Designing a Minibinder for a Pseudomonas DUF2622 Protein

The target is a DUF2622 domain-containing protein from Pseudomonas, or possibly one domain of it.

Target sequence: MKHFIITYRIKHDDSYQGRYDAFIKRIKALSPDAFWNETSSFYALRTEESAQEICRSLCHDTGFDCTKDSVVVLDTSNHEMATSGAIQDLARLKACVGFR

Starting binder, 89 residues in four helices: MTERERRKLRRDSEADNLADARRDAQQIVQRVRRGELSVEEARRQILELERQNEAAARGVAEKLDDPGFLEAFLEQLERIVEEALRELQ

Backbone model:
Amino acid sequence: MKHFIITYRIKHDDSYQGRYDAFIKRIKALSPDAFWNETSSFYALRTEESAQEICRSLCHDTGFDCTKDSVVVLDTSNHEMATSGAIQDLARLKACVGFR
Amino acid sequence: MTERERRKLRRDSEADNLADARRDAQQIVQRVRRGELSVEEARRQILELERQNEAAARGVAEKLDDPGFLEAFLEQLERIVEEALRELQ
Repeated sequence: MKHFIITYRIKHDDSYQGRYDAFIKRIKALSPDAFWNETSSFYALRTEESAQEICRSLCHDTGFDCTKDSVVVLDTSNHEMATSGAIQDLARLKACVGFR
Repeated sequence: MTERERRKLRRDSEADNLADARRDAQQIVQRVRRGELSVEEARRQILELERQNEAAARGVAEKLDDPGFLEAFLEQLERIVEEALRELQ
């Protein structure tokens, strides 16, 4: 069992609701009974998948738009990070997170 | 939609979406200040930003069944847009 933080931003435009709903549905499918989401754009959960498998699952067939939306998946157990989308300063994100 | 799901949607929409709109509007203003964008084009982009955010907020408010949410959101969005347009002068 691995432990994750998922943070995201779905661009607030005229297709927002469809993309948001599909994305959130996919997050909850990772761990339907064991997640924490009480701050904005944030989920903590447990699953057996890798950070990269999770990131791929959240972005495929959800309407996720890599020019507008972004997601960061942090495996806090194994210190692995996967990202997708419009992240302006990925190098700074990596440096601040500090995973190898 | 469960009450937990309703709270999450409201939380994500309120905190993140207005903050993003404000950031986007200020980025447009800064591009003008750096000589990267004309005032005329910046005005068009700010008004398009407003249109997009309004459309999204209408969808959220409908799903929350909360017209007060929409009214409050649009009031804040209007202030963001007016401030950005004023800064272009």

The target's site includes a helix bearing Tyr16, Gln17, Tyr20, Asp21 and Lys28, strands carrying Tyr8, Arg9, Phe42 and Tyr43, and loops spanning Ile10 to Asp14 and Phe35 to Ser41. All structures and binding changes here are computed predictions, not observations. Each round mutates the current lead, initially the starting binder.

Problem 1. Binder Asp20 in helix 2 forms a salt bridge with target Arg9, and Asn53 in helix 3 hydrogen-bonds to target His12. What do Asp20Thr and Asn53Leu do?

Solution. The modelled interaction gets far weaker, and no reliable pose emerges. Losing either polar contact could be responsible.

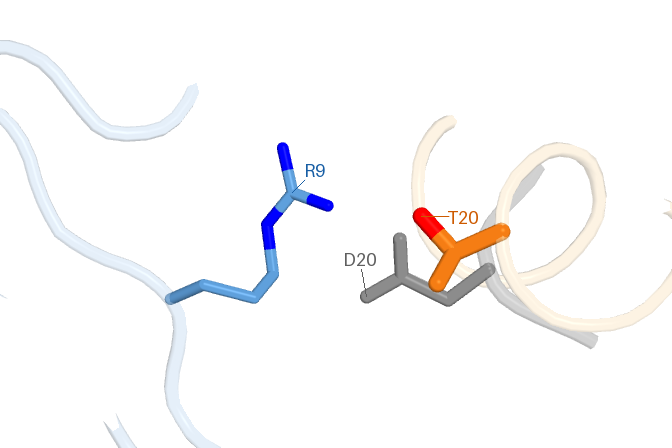
Asp20Thr overlaid on the earlier pose near target Arg9, with the old side chain gray, the new one orange and target residues blue. The close-ups each come from a single predicted structure, whose polar contacts are dashed; the text goes by what most predictions agree on, which may be fewer bonds.

Problem 2. Binder Ser13 in helix 1 grazes target Tyr16. How does Ser13Val fare?

Solution. It comes out behind in the prediction. Valine brushes target His12, while binder Arg11 stops packing against target Thr39 and Ser40. The branched side chain may shift the helix.

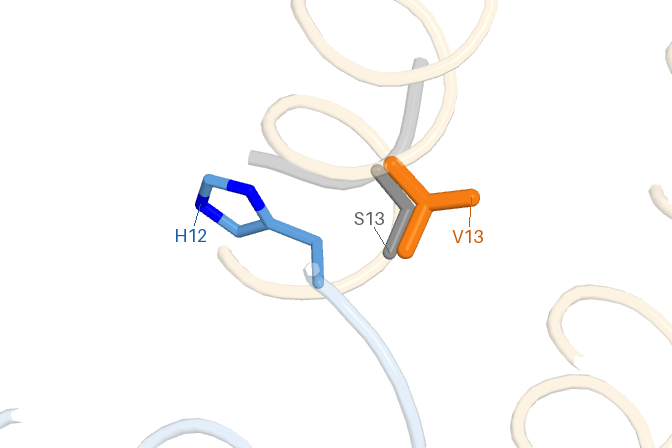
Ser13Val near target His12, with the old binder overlaid on the new pose.

Problem 3. Binder Asn17, in a loop, rests against target His12 and hydrogen-bonds to it. What follows from Asn17Asp?

Solution. The variant falls far behind in the prediction and cannot be placed confidently. Aspartate keeps the shape, so the lost amide donor or the added charge is probably the cause.

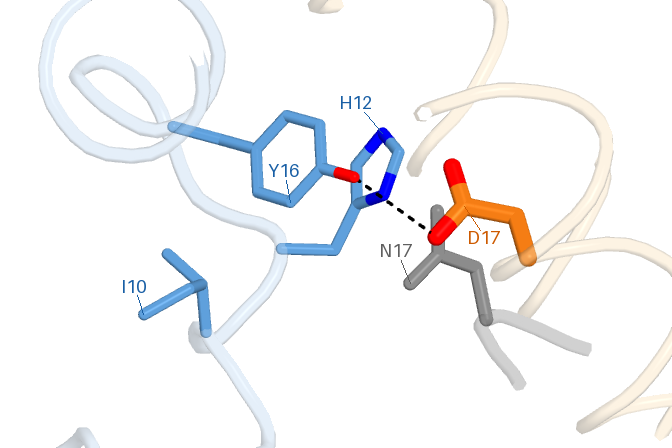
Asn17Asp with target Ile10, His12 and Tyr16.

Problem 4. Binder Arg11 in helix 1 lies along target Glu38 to Ser40 and hydrogen-bonds to the backbone of target Asn37 and Glu38. Binder Phe73 in helix 4 touches target His12. What about Arg11Leu with Phe73Asp?

Solution. The modelled interaction gets stronger, and this becomes the current lead. Leucine packs against target Thr39 and Ser40, the aspartate has no lasting contact, and binder Ser13 and Asp20 gain hydrogen bonds to target His12. Nonpolar packing may suit that loop, or removing the ring may let the histidine find new partners.

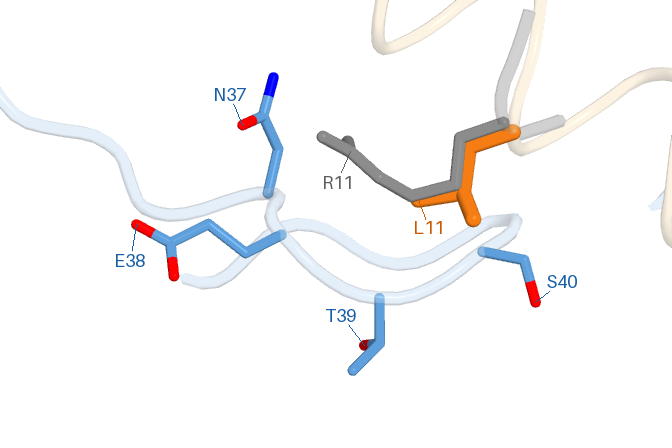
Arg11Leu beside target Asn37 through Ser40.

Problem 5. In helix 1, binder Lys8 hydrogen-bonds to the backbone of target Asn37, Thr39 and Phe42, and binder Ser13 to target His12. How do Lys8Leu and Ser13Ala compare?

Solution. The pair comes out behind in the prediction. Leucine meets target Ile24 and Tyr43, while alanine skims target His12 and Tyr16. Nonpolar contact apparently cannot replace the lost hydrogen bonds.

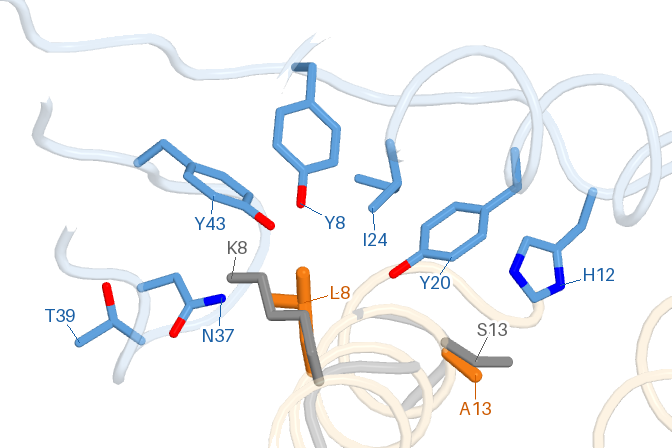
Lys8Leu and Ser13Ala with target His12, Ile24, Asn37, Thr39 and Tyr43.

Problem 6. Binder Leu9 in helix 1 leans on target Tyr20, and binder Ala19 in helix 2 just reaches target Arg9. What happens with Leu9Phe and Ala19Gly?

Solution. The prediction stays about level, so the current lead stands. Phenylalanine adds contact with target Gln17, but glycine has no steady partner and binder Asp16 loses its salt bridge to target Arg9. Gains and losses may cancel.

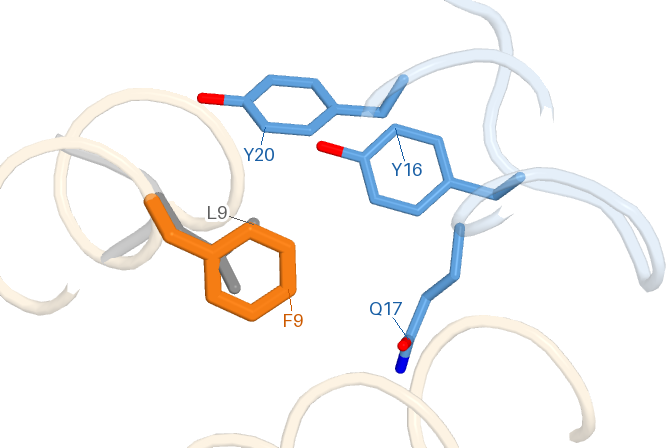
Leu9Phe with target Tyr16, Gln17 and Tyr20.

Problem 7. In helix 1, binder Arg4 hydrogen-bonds to the backbone of target Phe35, and binder Asp16 engages target Arg9 and Ser41. What do Arg4Tyr and Asp16Asn bring?

Solution. They weaken the modelled interaction. Tyrosine finds no stable contact, and asparagine turns toward target His12 and the Ile10 backbone. Giving up either original attachment could explain this.

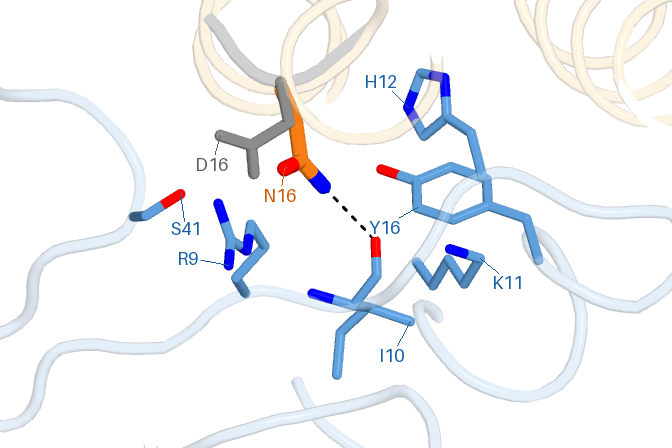
Asp16Asn among target Arg9, Ile10, His12 and Ser41.

Problem 8. Binder Leu9 still touches target Tyr20, while binder Gln76 in helix 4 has no lasting target contact. How does Leu9Phe fare alongside Gln76Arg?

Solution. This pair comes out ahead in the prediction and becomes the current lead. Phenylalanine spans target Tyr16, Gln17 and Tyr20, while arginine has no steady partner. The ring plausibly suits this aromatic patch, but round 6 suggests that the accompanying mutation matters too.

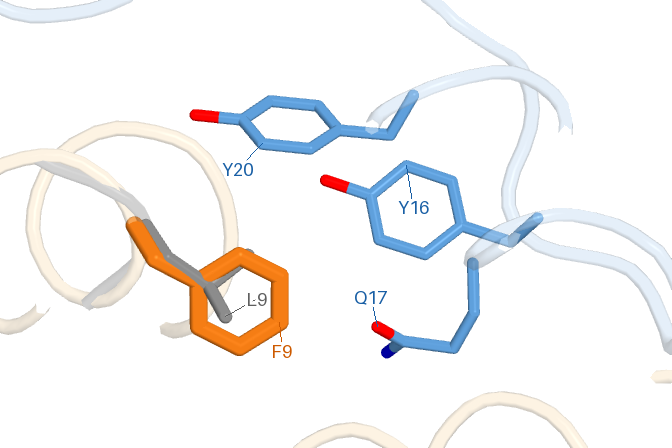
Leu9Phe beside target Tyr16, Gln17 and Tyr20.

Problem 9. Binder Lys8 holds the target backbone around Thr39, and binder Val60 in helix 3 rests on target Tyr16. What results from Lys8Asp and Val60Glu?

Solution. The modelled interaction becomes much weaker. Aspartate pairs with target Lys28 and Asn37, and glutamate bonds to target His12, but binder Glu5 loses its salt bridge to target Lys28. An acid cannot donate lysine's hydrogen bonds to the backbone, which probably contributes.

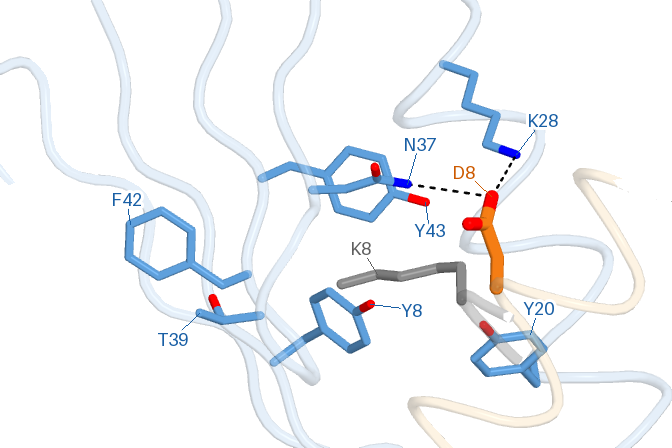
Lys8Asp with target Lys28, Asn37, Thr39 and Phe42.

Problem 10. Binder Asp16 now touches target His12. Binder Gln52 in helix 3 lies against target Asp13 and Asp14, hydrogen-bonding to the latter. What about Asp16His with Gln52Phe?

Solution. The prediction puts them far behind, without a dependable pose. Phenylalanine likely suits the acidic loop poorly, though the histidine may also contribute.

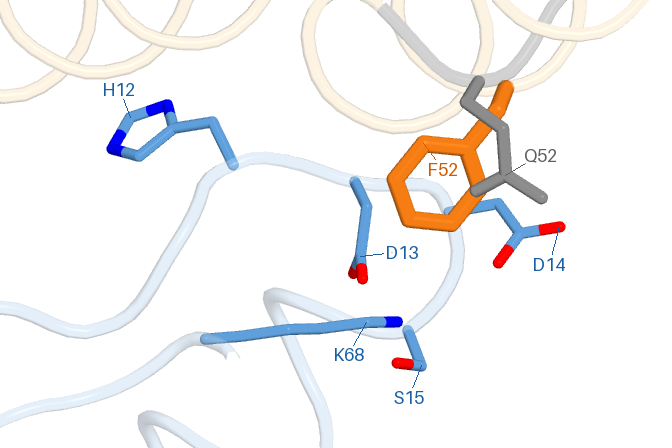
Gln52Phe overlaid on the earlier pose near target His12, Asp13 and Asp14.

Problem 11. Binder Phe9 covers target Tyr16, Gln17 and Tyr20, and binder Gly59 in helix 3 scarcely meets target Gln17. How do Phe9Tyr and Gly59Thr perform?

Solution. A far weaker modelled interaction results. Tyrosine keeps only target Tyr20, while threonine contacts target Gln17. The added hydroxyl or threonine's bulk may crowd this patch.

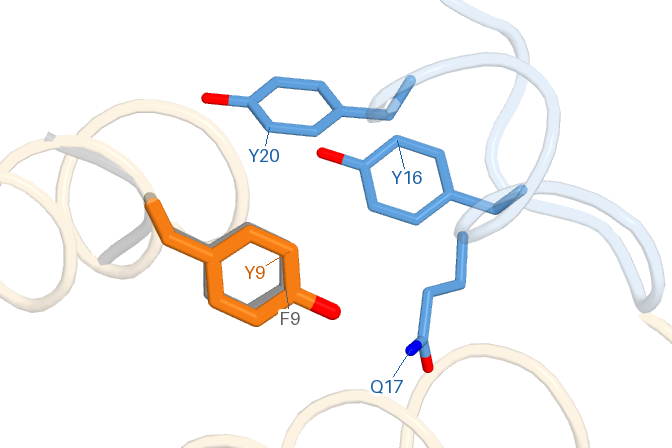
Phe9Tyr with target Tyr16, Gln17 and Tyr20.

Problem 12. Binder Leu11 lies along target Glu38, Thr39 and Ser40. What does Leu11Thr do?

Solution. The modelled interaction gets weaker. Threonine touches only target Ser40, and the backbone hydrogen bond to that residue disappears. It is probably too short to cover the loop.

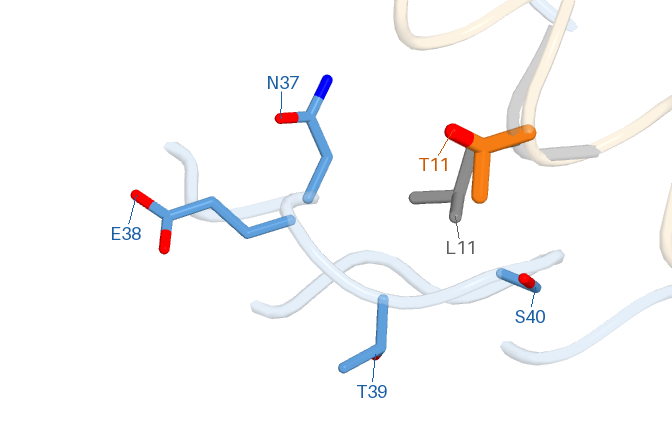
Leu11Thr beside target Asn37 through Ser40.

Problem 13. Binder Gln52 hydrogen-bonds to both the backbone and side chain of target Asp14. How does Gln52Arg compare?

Solution. It lands far behind in the prediction. Despite its complementary charge, arginine only grazes target Asp13 and Asp14. Glutamine's length and hydrogen-bond geometry seem to matter more.

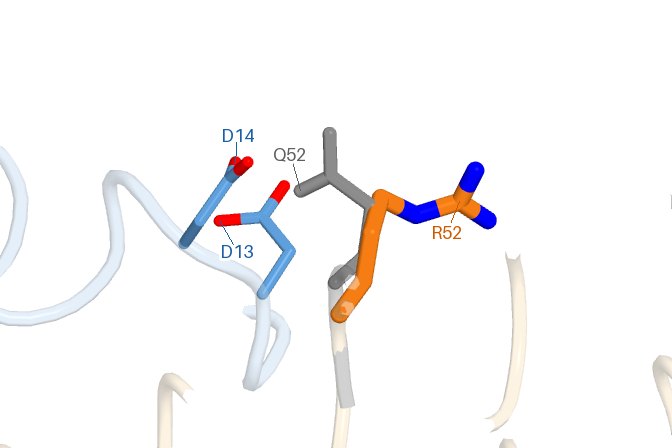
Gln52Arg with target Asp13 and Asp14.

Problem 14. Binder Asp20 forms salt bridges with target Arg9 and Lys11, and binder Gln52 holds target Asp14. What follows from Asp20Asn and Gln52His?

Solution. The modelled interaction weakens greatly, leaving the pose uncertain. Asparagine lacks the charge for those bridges, and histidine may not reproduce glutamine's bonds.

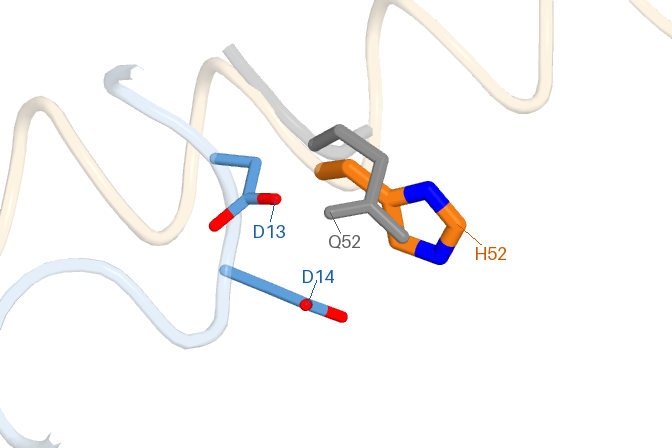
Gln52His overlaid on the earlier pose near target Asp13 and Asp14.

Problem 15. Binder Asp12 in helix 1 hydrogen-bonds to target Tyr8, Tyr20 and the Ser41 backbone, while binder Ala19 brushes target Arg9. What happens with Asp12Trp and Ala19Phe?

Solution. The variant comes out far behind in the prediction, with no trustworthy placement. Tryptophan probably overfills a polar pocket, although either ring could interfere.

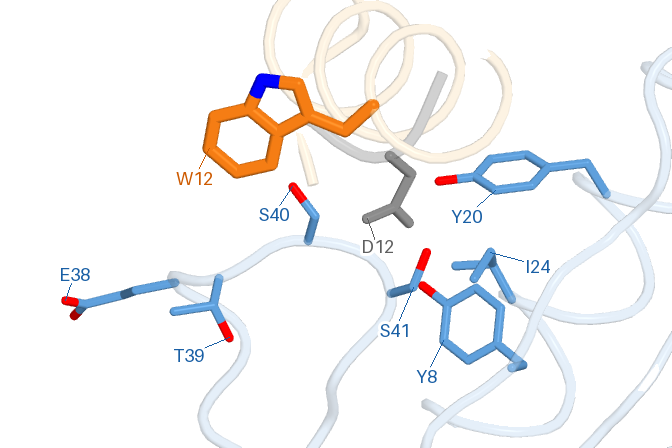
Asp12Trp among target Tyr8, Tyr20 and Ser41.

Problem 16. Binder Asp12 links those same target tyrosines, and binder Lys63 in helix 3 pairs with target Asp21. What about Asp12Leu with Lys63Ile?

Solution. The modelled interaction gets much weaker, and no convincing pose forms. Neither replacement can make the original polar contacts, a likely explanation.

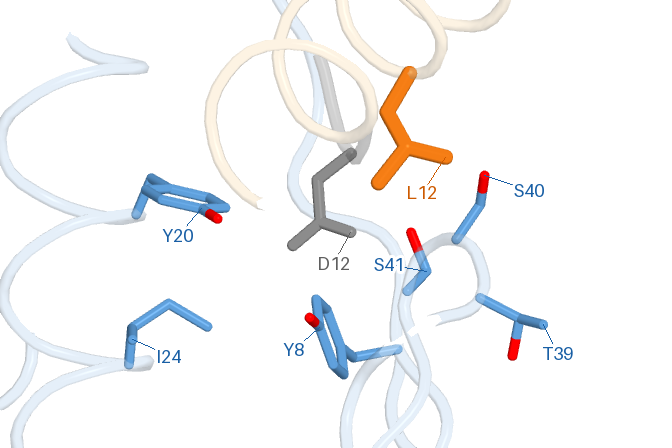
Asp12Leu overlaid on the earlier pose near target Tyr8, Tyr20 and Ser41.

Problem 17. Binder Val60 sits against target Tyr16. What does Val60Ser change?

Solution. The modelled interaction gets stronger, making this the current lead. Serine hydrogen-bonds to target His12 and Gln17, and binder Asp16 gains a bond to target Tyr16. A small hydroxyl seems to suit this spot. The larger, charged glutamate also reached target His12, but its effect cannot be separated from Lys8Asp.

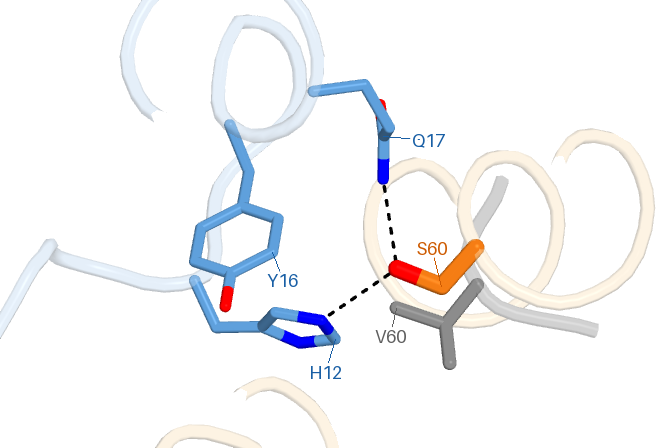
Val60Ser with target His12, Tyr16 and Gln17.

Problem 18. Binder Asp12 still bonds to target Tyr8, Tyr20 and Ser41. How does Asp12Tyr fare alone?

Solution. It falls far behind in the prediction and has no reliable pose. A bulky phenol apparently cannot replace a compact carboxylate that accepts hydrogen bonds, consistent with rounds 15 and 16.

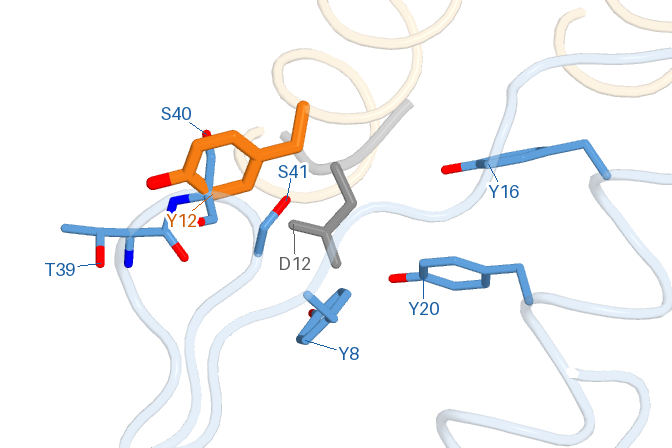
Asp12Tyr overlaid on the earlier pose near target Tyr8, Tyr20 and Ser41.

The best design is the lead from round 17, carrying Leu9Phe, Arg11Leu, Val60Ser, Phe73Asp and Gln76Arg. It comes out far ahead of the start in the prediction, with a confidently modelled interface.

Final sequence: MTERERRKFRLDSEADNLADARRDAQQIVQRVRRGELSVEEARRQILELERQNEAAARGSAEKLDDPGFLEADLERLERIVEEALRELQ

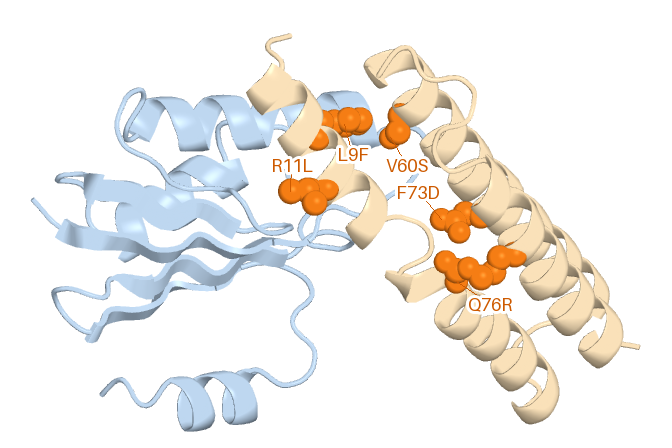
The final complex, with the target pale blue, the binder pale orange and mutated side chains as orange spheres.

The predictions favor a binder with closely fitted polar contacts. Single mutations support keeping binder Asp12 between target Tyr8 and Tyr20, the neutral amides of binder Asn17 and Gln52 at target His12 and Asp14, and a small hydroxyl at binder position 60. They also favor leucine over threonine at position 11, and serine over valine at 13.

Paired mutations suggest, less firmly, that the binder should offer Lys8 to the target's backbone, Phe9 to its aromatic patch, and Asp16 and Asp20 to its Arg9 and Lys11. The predictions discourage bulky or nonpolar residues at binder position 12, an acid at 17, and trading a well-placed amide at 52 for charge alone.